# Nanobody substitutions against a DUF3775 protein

The target is a DUF3775 domain-containing protein from Phyllobacteriaceae.

Target sequence: MANPPIDQAGTDFGGLTVALEKVCFIIFKARSFDAKYPAPVRDPASNPTDDGDLSVLADYPDDPEWAEMTSLISALNVDEQADLIALMWLGRGEYTAEDWDTVREEAARSRNEQTARYLCGTPLLADHLSNGLSELDLSCEEYELAHL

Starting nanobody, numbered sequentially along the chain: QVQLVESGGGLVQAGGSLRLSCAASGRTFRIFAIGWFRQAPGKEREIVGAIFLDVRATYYADSVRGRVTISRDYAQNTVYLQMNSLKPEDTAVYYCAANRNLDVDLMTRPEEYDYWGQGTQVTVSS

The predicted pose of the binder on its target:
Amino acid sequence: MANPPIDQAGTDFGGLTVALEKVCFIIFKARSFDAKYPAPVRDPASNPTDDGDLSVLADYPDDPEWAEMTSLISALNVDEQADLIALMWLGRGEYTAEDWDTVREEAARSRNEQTARYLCGTPLLADHLSNGLSELDLSCEEYELAHL
Amino acid sequence: QVQLVESGGGLVQAGGSLRLSCAASGRTFRIFAIGWFRQAPGKEREIVGAIFLDVRATYYADSVRGRVTISRDYAQNTVYLQMNSLKPEDTAVYYCAANRNLDVDLMTRPEEYDYWGQGTQVTVSS
């Protein structure tokens, strides 16, 4: 099956550059991780250290599932990482599917070397990615049935 | 693109309170952080505090810690700086600034912010 060259639409299915199987695998792994680290309650009186010793995002470098998740996302190319960011924003309800081209463009511009940590530190990542796929009329149903 | 407009400045007596507002419009792209800065006459622009919108974290400079609170009204797309127990040394032009990058580190320097409001004058009389 040959895909036509695409300057505007991105792909034949839903505008994703990243393969659906890769997204579904990430969703599967993220559900296991999300169960371990529910969203934290933040103390508004707290300050992080400002000398570069502390990040404003969660970080679990000693957790093997965290390390696996960040490695999976970091191994994706920049366009694929932008797709994940865009899917997450779409699934969080911040945009609609009609905005998809705009969301991808914003995600591509926002993407940087911190993307894996940003995504993995986002509460309910698996739900957001799954909802984002659904907004694009995609589903992990076949992947879940074949569960690796 | 993003337009930031500060309001709420004015003249207040020492010990008083003010609430500044930073309204953002023209949402063609995502904002990850809003910083409040101030510049007193003859001084460099310095951070007052910041709010990191995705992670809902806040930072306050030592000179104002305990006296200021930053909050967000998601419905009105507005960030507030509540200042209490104001001192004459708090007199300055106050600016809000926005960052559009996925930064996971604390951003305290003005050059780390992409978009700036026009500023609002706060004057604290002794």

None of these binders was made or tested, and all structures and binding effects are predictions.

## 1. R30Y/V104H

How does R30Y/V104H compare with the starting design?

It is expected to be a much weaker binder, with no reliable pose. Binder Arg30 in CDR1 packed against target Trp89 and Glu106 and formed a salt bridge with Glu94, which tyrosine cannot reproduce. Histidine also replaces CDR3 Val104, a hydrophobic partner for target Leu57. Either change could be responsible.

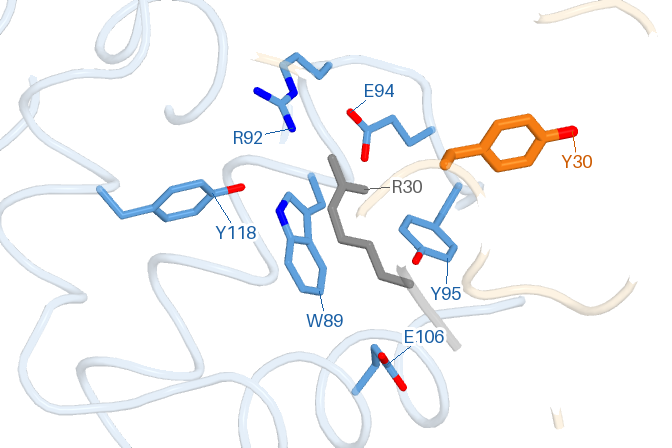
R30Y overlaid on the earlier pose near target Trp89, Glu94 and Glu106, with the old side chain gray, the new one orange and target residues blue. In every panel, a dashed line is a polar contact in that particular model; some don't hold up in repeat predictions, and the text doesn't count them.

## 2. F32I/T58L

What does F32I/T58L do to the starting design?

It is predicted to weaken binding, and its placement is uncertain. CDR1 Phe32 lay against target Trp89, Ser110 and Tyr118, an aromatic patch that isoleucine may fill less well. CDR2 Thr58 only grazed target Pro44.

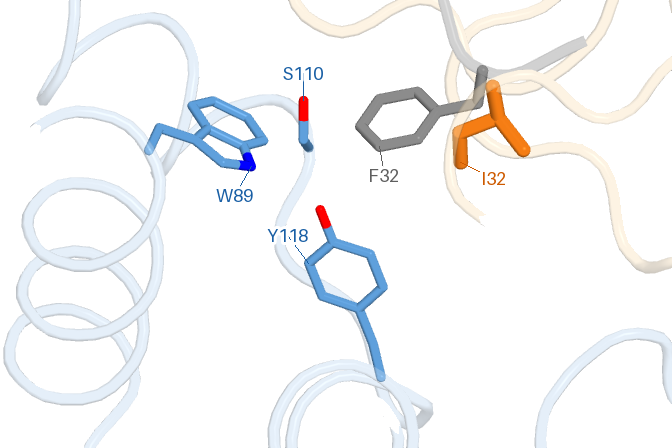
F32I overlaid on the earlier pose beside target Trp89, Ser110 and Tyr118.

## 3. F52H/D103E

Where does F52H/D103E rank against the starting design?

It ranks higher and becomes the running best. The pose shifts, and CDR2 position 52 trades target Val56 for Tyr118. CDR3 Glu103, like the aspartate before it, makes only glancing contacts. Binder Leu102 gains packing on target Gln114, and Val104 on Arg117 and Tyr118, so the benefit may lie in how CDR3 now sits.

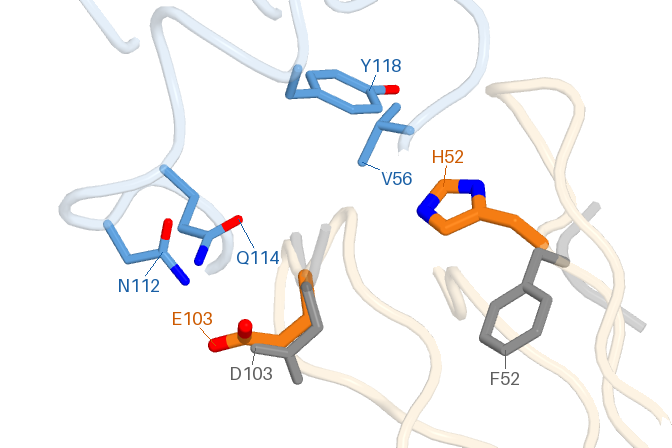
F52H/D103E with target Val56, Asn112, Gln114 and Tyr118.

## 4. E103P/V104I

How does the running best respond to E103P/V104I?

The variant comes out far behind in the prediction, without a dependable pose. Binder Glu103 only brushed target Asn112 and Gln114, but proline could distort CDR3. Isoleucine also adds bulk where binder Val104 met target Arg117 and Tyr118.

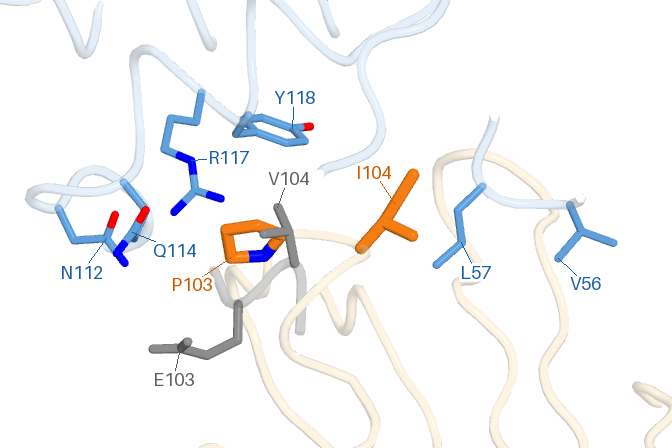
E103P/V104I near target Leu57, Asn112, Gln114, Arg117 and Tyr118.

## 5. A57P/R100T

What follows from A57P/R100T?

It is predicted to weaken binding greatly, and no convincing complex emerges. CDR2 Ala57 had no stable contact, though proline may constrain its loop. CDR3 Arg100 packed against target Arg109 despite their like charges. Threonine removes that repulsion but probably loses the packing too.

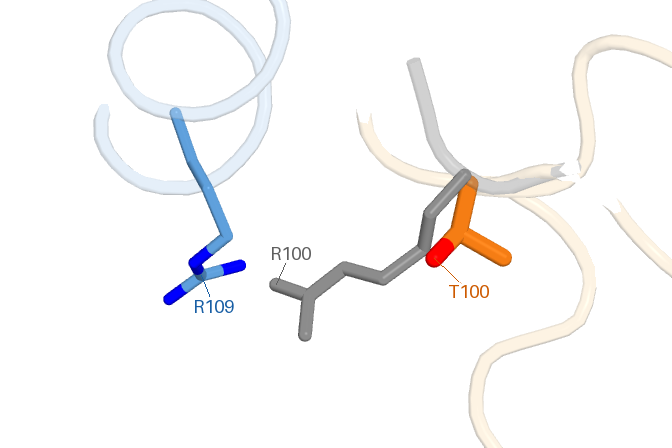
R100T overlaid on the earlier pose beside target Arg109.

## 6. F29Q/D54F

How does F29Q/D54F fare?

It ranks far lower, with its pose unresolved. CDR1 Phe29 made only light contact with target Glu106 and Arg109. CDR2 Asp54, however, formed a salt bridge with target Arg92 and a hydrogen bond to Tyr118. Phenylalanine can supply neither, making it the likelier cause.

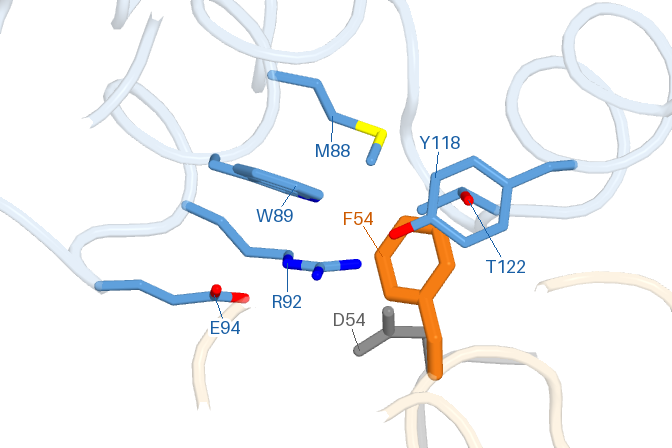
D54F overlaid on the earlier pose near target Arg92, Glu94 and Tyr118.

## 7. F32H/T108R

What is the effect of F32H/T108R?

This variant is expected to be a weaker binder. Binder His32 still touches target Trp89 but loses phenylalanine's contacts with Ser110 and Tyr118, suggesting that the smaller, more polar ring covers the patch poorly. Binder Leu102 also leaves target Gln114. CDR3 position 108 has no steady contact before or after.

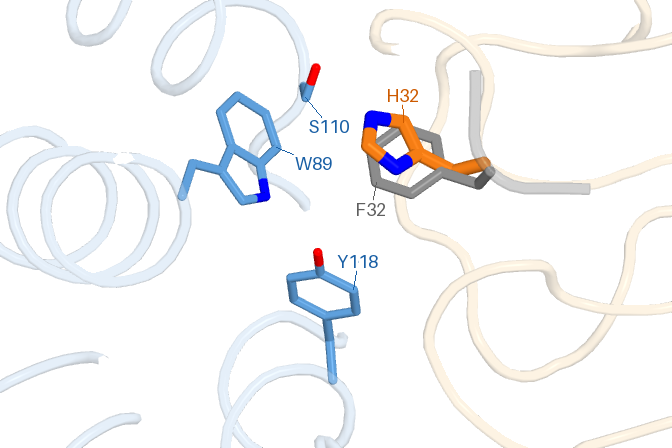
F32H with target Trp89, Ser110 and Tyr118.

## 8. E103D/T108I

Where does E103D/T108I stand?

It comes out far ahead in the prediction and becomes the running best, retaining His52. In a shifted pose, the restored binder Asp103 hydrogen-bonds to target Asn112 and packs on Gln114, both of which glutamate only skimmed. Binder Asn101 gains a hydrogen bond to Asn112 as Leu102 loses its backbone bond there. Binder Val55 and Ala57 now meet target Gly121 and Leu57, respectively.

The shorter acid may fit this polar loop better. Binder Ile108 has no steady contact, but an indirect contribution remains possible.

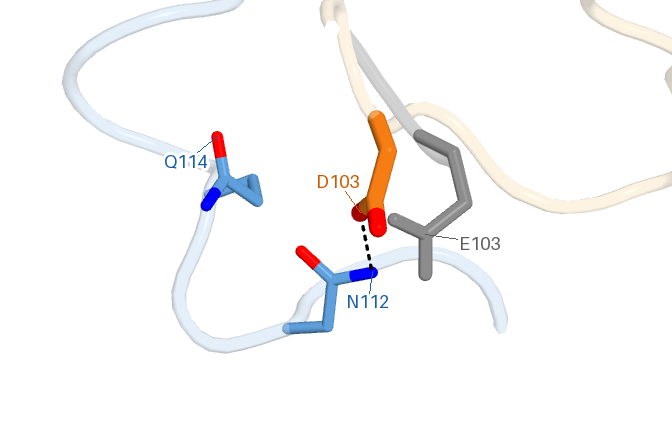
E103D with target Asn112 and Gln114, the earlier binder overlaid on the new pose.

## 9. L102F/D103N

What happens with L102F/D103N?

It ranks lower. Binder Phe102 keeps leucine's contacts with target Ser110, Asn112 and Tyr118, loses Gln114, and adds Ile85, Arg111 and Thr115. Binder Asn103 keeps aspartate's contacts without its charge, while Asn101 loses its bond to target Asn112. Broader contact need not mean better fit, and the ring may disturb its neighbors.

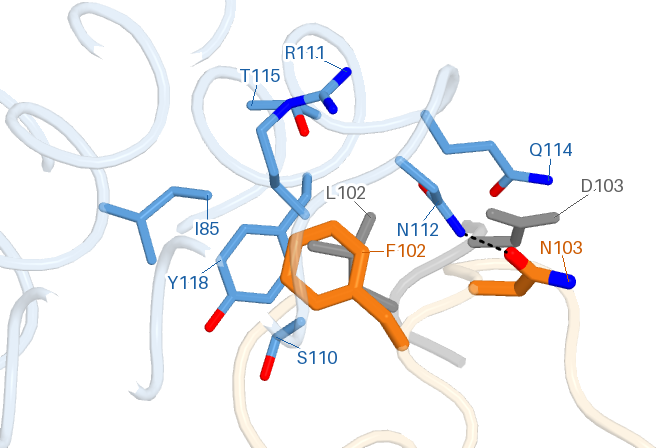
L102F/D103N with target Ile85, Ser110, Asn112, Gln114, Thr115 and Tyr118.

## 10. D54E/L102Q

How does D54E/L102Q affect the prediction?

It is expected to be a much weaker binder. Binder Glu54 preserves the links to target Arg92 and Tyr118, and Gln102 adds hydrogen bonds to target Thr115 and the Ser110 backbone. Yet the pose shifts: binder Ala57 leaves target Leu57, Val104 leaves Arg117, and Asp103 loses its bond to Asn112. The longer acid or the loss of hydrophobic leucine may unsettle the fit.

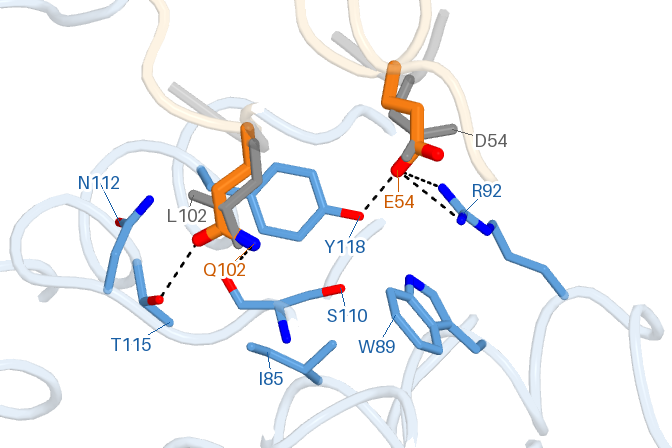
D54E/L102Q with target Arg92, Ser110, Asn112, Thr115 and Tyr118.

## 11. R56G/P110R

What does R56G/P110R bring?

It is predicted to strengthen binding and becomes the running best. CDR2 position 56 gives up a backbone hydrogen bond to target Ala58, while CDR3 position 110 has no steady contact either way. As the pose shifts, binder Val55 leaves target Tyr118, Val104 leaves Arg117, and Asp103 loses its bond to Asn112. These changes do not explain the gain, though both substitutions could loosen their loops.

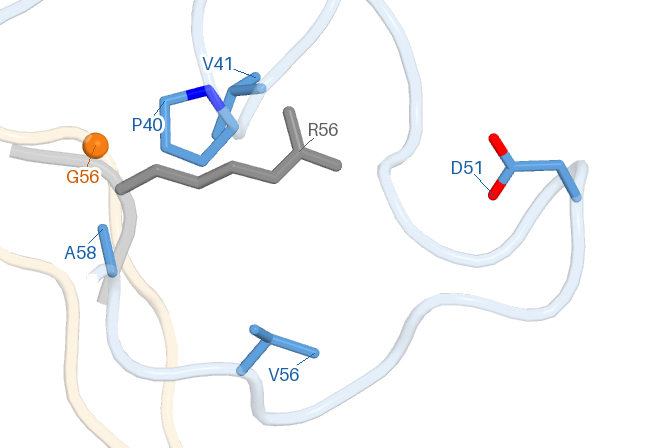
R56G near target Asp51, Val56 and Ala58.

## 12. D54Q/T58Q

How does D54Q/T58Q compare with the running best?

It comes out far behind in the prediction and cannot be placed reliably. Binder Thr58 only brushed target Leu57. Glutamine at binder position 54 can still form hydrogen bonds but cannot replace the salt bridge to target Arg92, which is probably the greater loss.

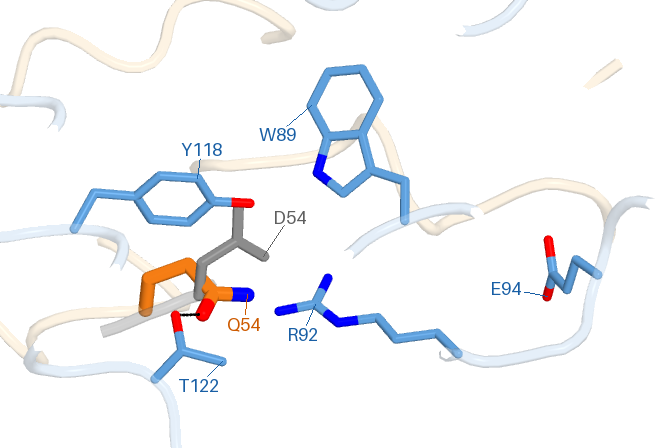
D54Q near target Arg92, Glu94 and Tyr118.

## 13. F32V/D54R

What is the outcome of F32V/D54R?

It ranks far lower, with no trustworthy pose. Valine removes the binder ring that spanned target Trp89, Ser110 and Tyr118. Binder Arg54 might attract target Glu94, but it would repel Arg92, aspartate's former partner. Either substitution could be costly.

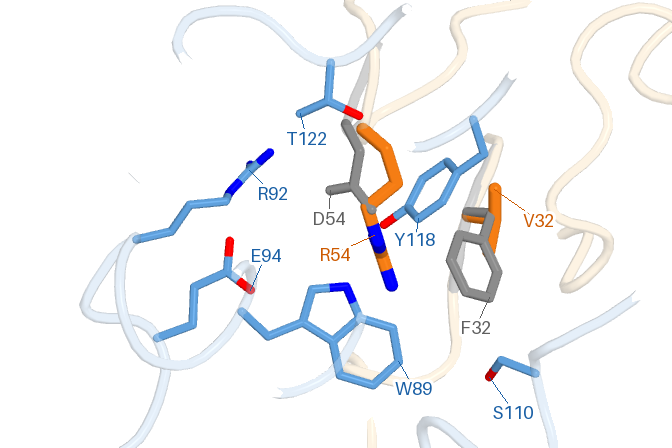
F32V/D54R overlaid on the earlier pose near target Trp89, Arg92, Glu94 and Tyr118.

## 14. R30W/D105W

How does the design respond to R30W/D105W?

The pair is predicted to weaken binding sharply, leaving the pose in doubt. Two salt bridges become impossible: binder Arg30 with target Glu94, and CDR3 Asp105 with target Arg117. Bulky, neutral rings seem poor partners for these charges.

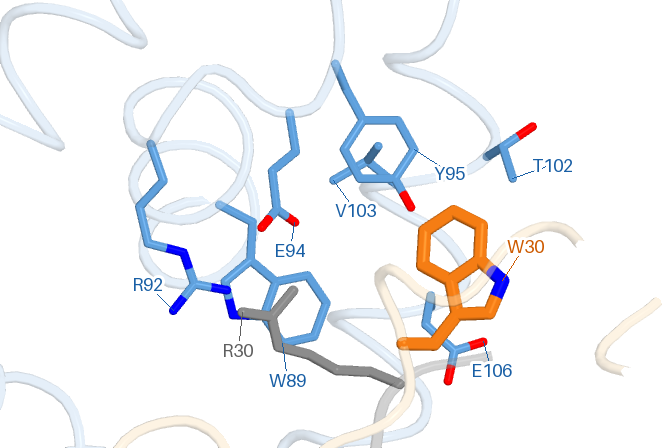
R30W near target Trp89, Arg92, Glu94 and Glu106.

## 15. F29G/D103E

Where does F29G/D103E rank?

It ranks far lower. Binder position 29 grazes target Glu106 before and after. Binder Asp103 packed on target Gln114 and formed a salt bridge with Arg117, whereas Glu103 only brushes Leu57 and Tyr118. CDR2 shifts from target Tyr118 and Gly121 toward Val56, and binder Asn101 loses its bond to target Asn112.

Glu103 was part of the higher-ranking variant 3, so its effect may depend on context. Glycine could also destabilize CDR1.

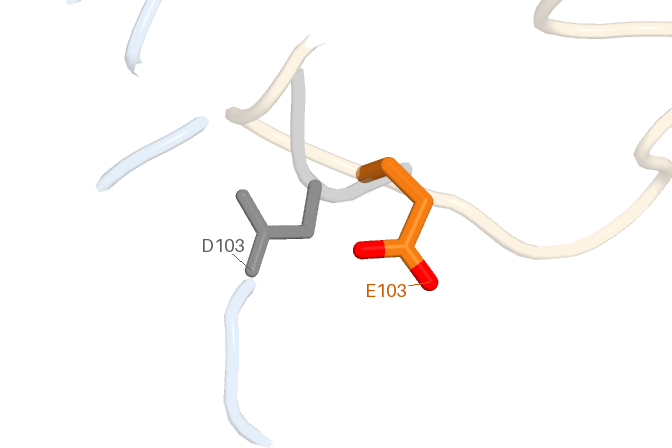
D103E with the earlier binder overlaid on the new pose, where no target residue is close enough to be drawn.

## The resulting design

The overall best is variant 11, carrying F52H/R56G/T108I/P110R. It is expected to be a much stronger binder than the starting design, and its interface is modelled with confidence.

Its sequence: QVQLVESGGGLVQAGGSLRLSCAASGRTFRIFAIGWFRQAPGKEREIVGAIHLDVGATYYADSVRGRVTISRDYAQNTVYLQMNSLKPEDTAVYYCAANRNLDVDLMIRREEYDYWGQGTQVTVSS

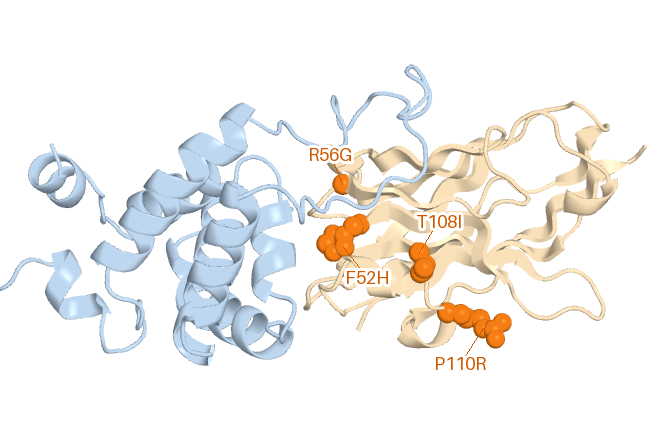
The whole final complex, with the target pale blue, the binder pale orange and side chains that differ from the start as orange spheres.

## What this target wants

The predictions favor close packing around target Trp89 and Tyr118, flanked by matched charges. Because substitutions came in pairs, individual preferences remain inferences.

On the binder, the favored core is aromatic Phe32 against that patch, with His52 and aliphatic Leu102 also meeting target Tyr118. Binder Ala57, Val104 and Met107 provide hydrophobic contact with target Leu57.

The favored polar partners are binder Arg30 for target Glu94, the short acid Asp54 for Arg92 and Tyr118, Asp103 and Asp105 for Arg117, and Asn101 for Asn112.

The predictions argue against removing those charges, shrinking binder Phe32, making Leu102 aromatic or polar, or placing proline at binder position 57 or 103. They also caution against judging by contacts alone, since Gly56, Ile108 and Arg110 all arrived in higher-ranking variants without steadily touching the target.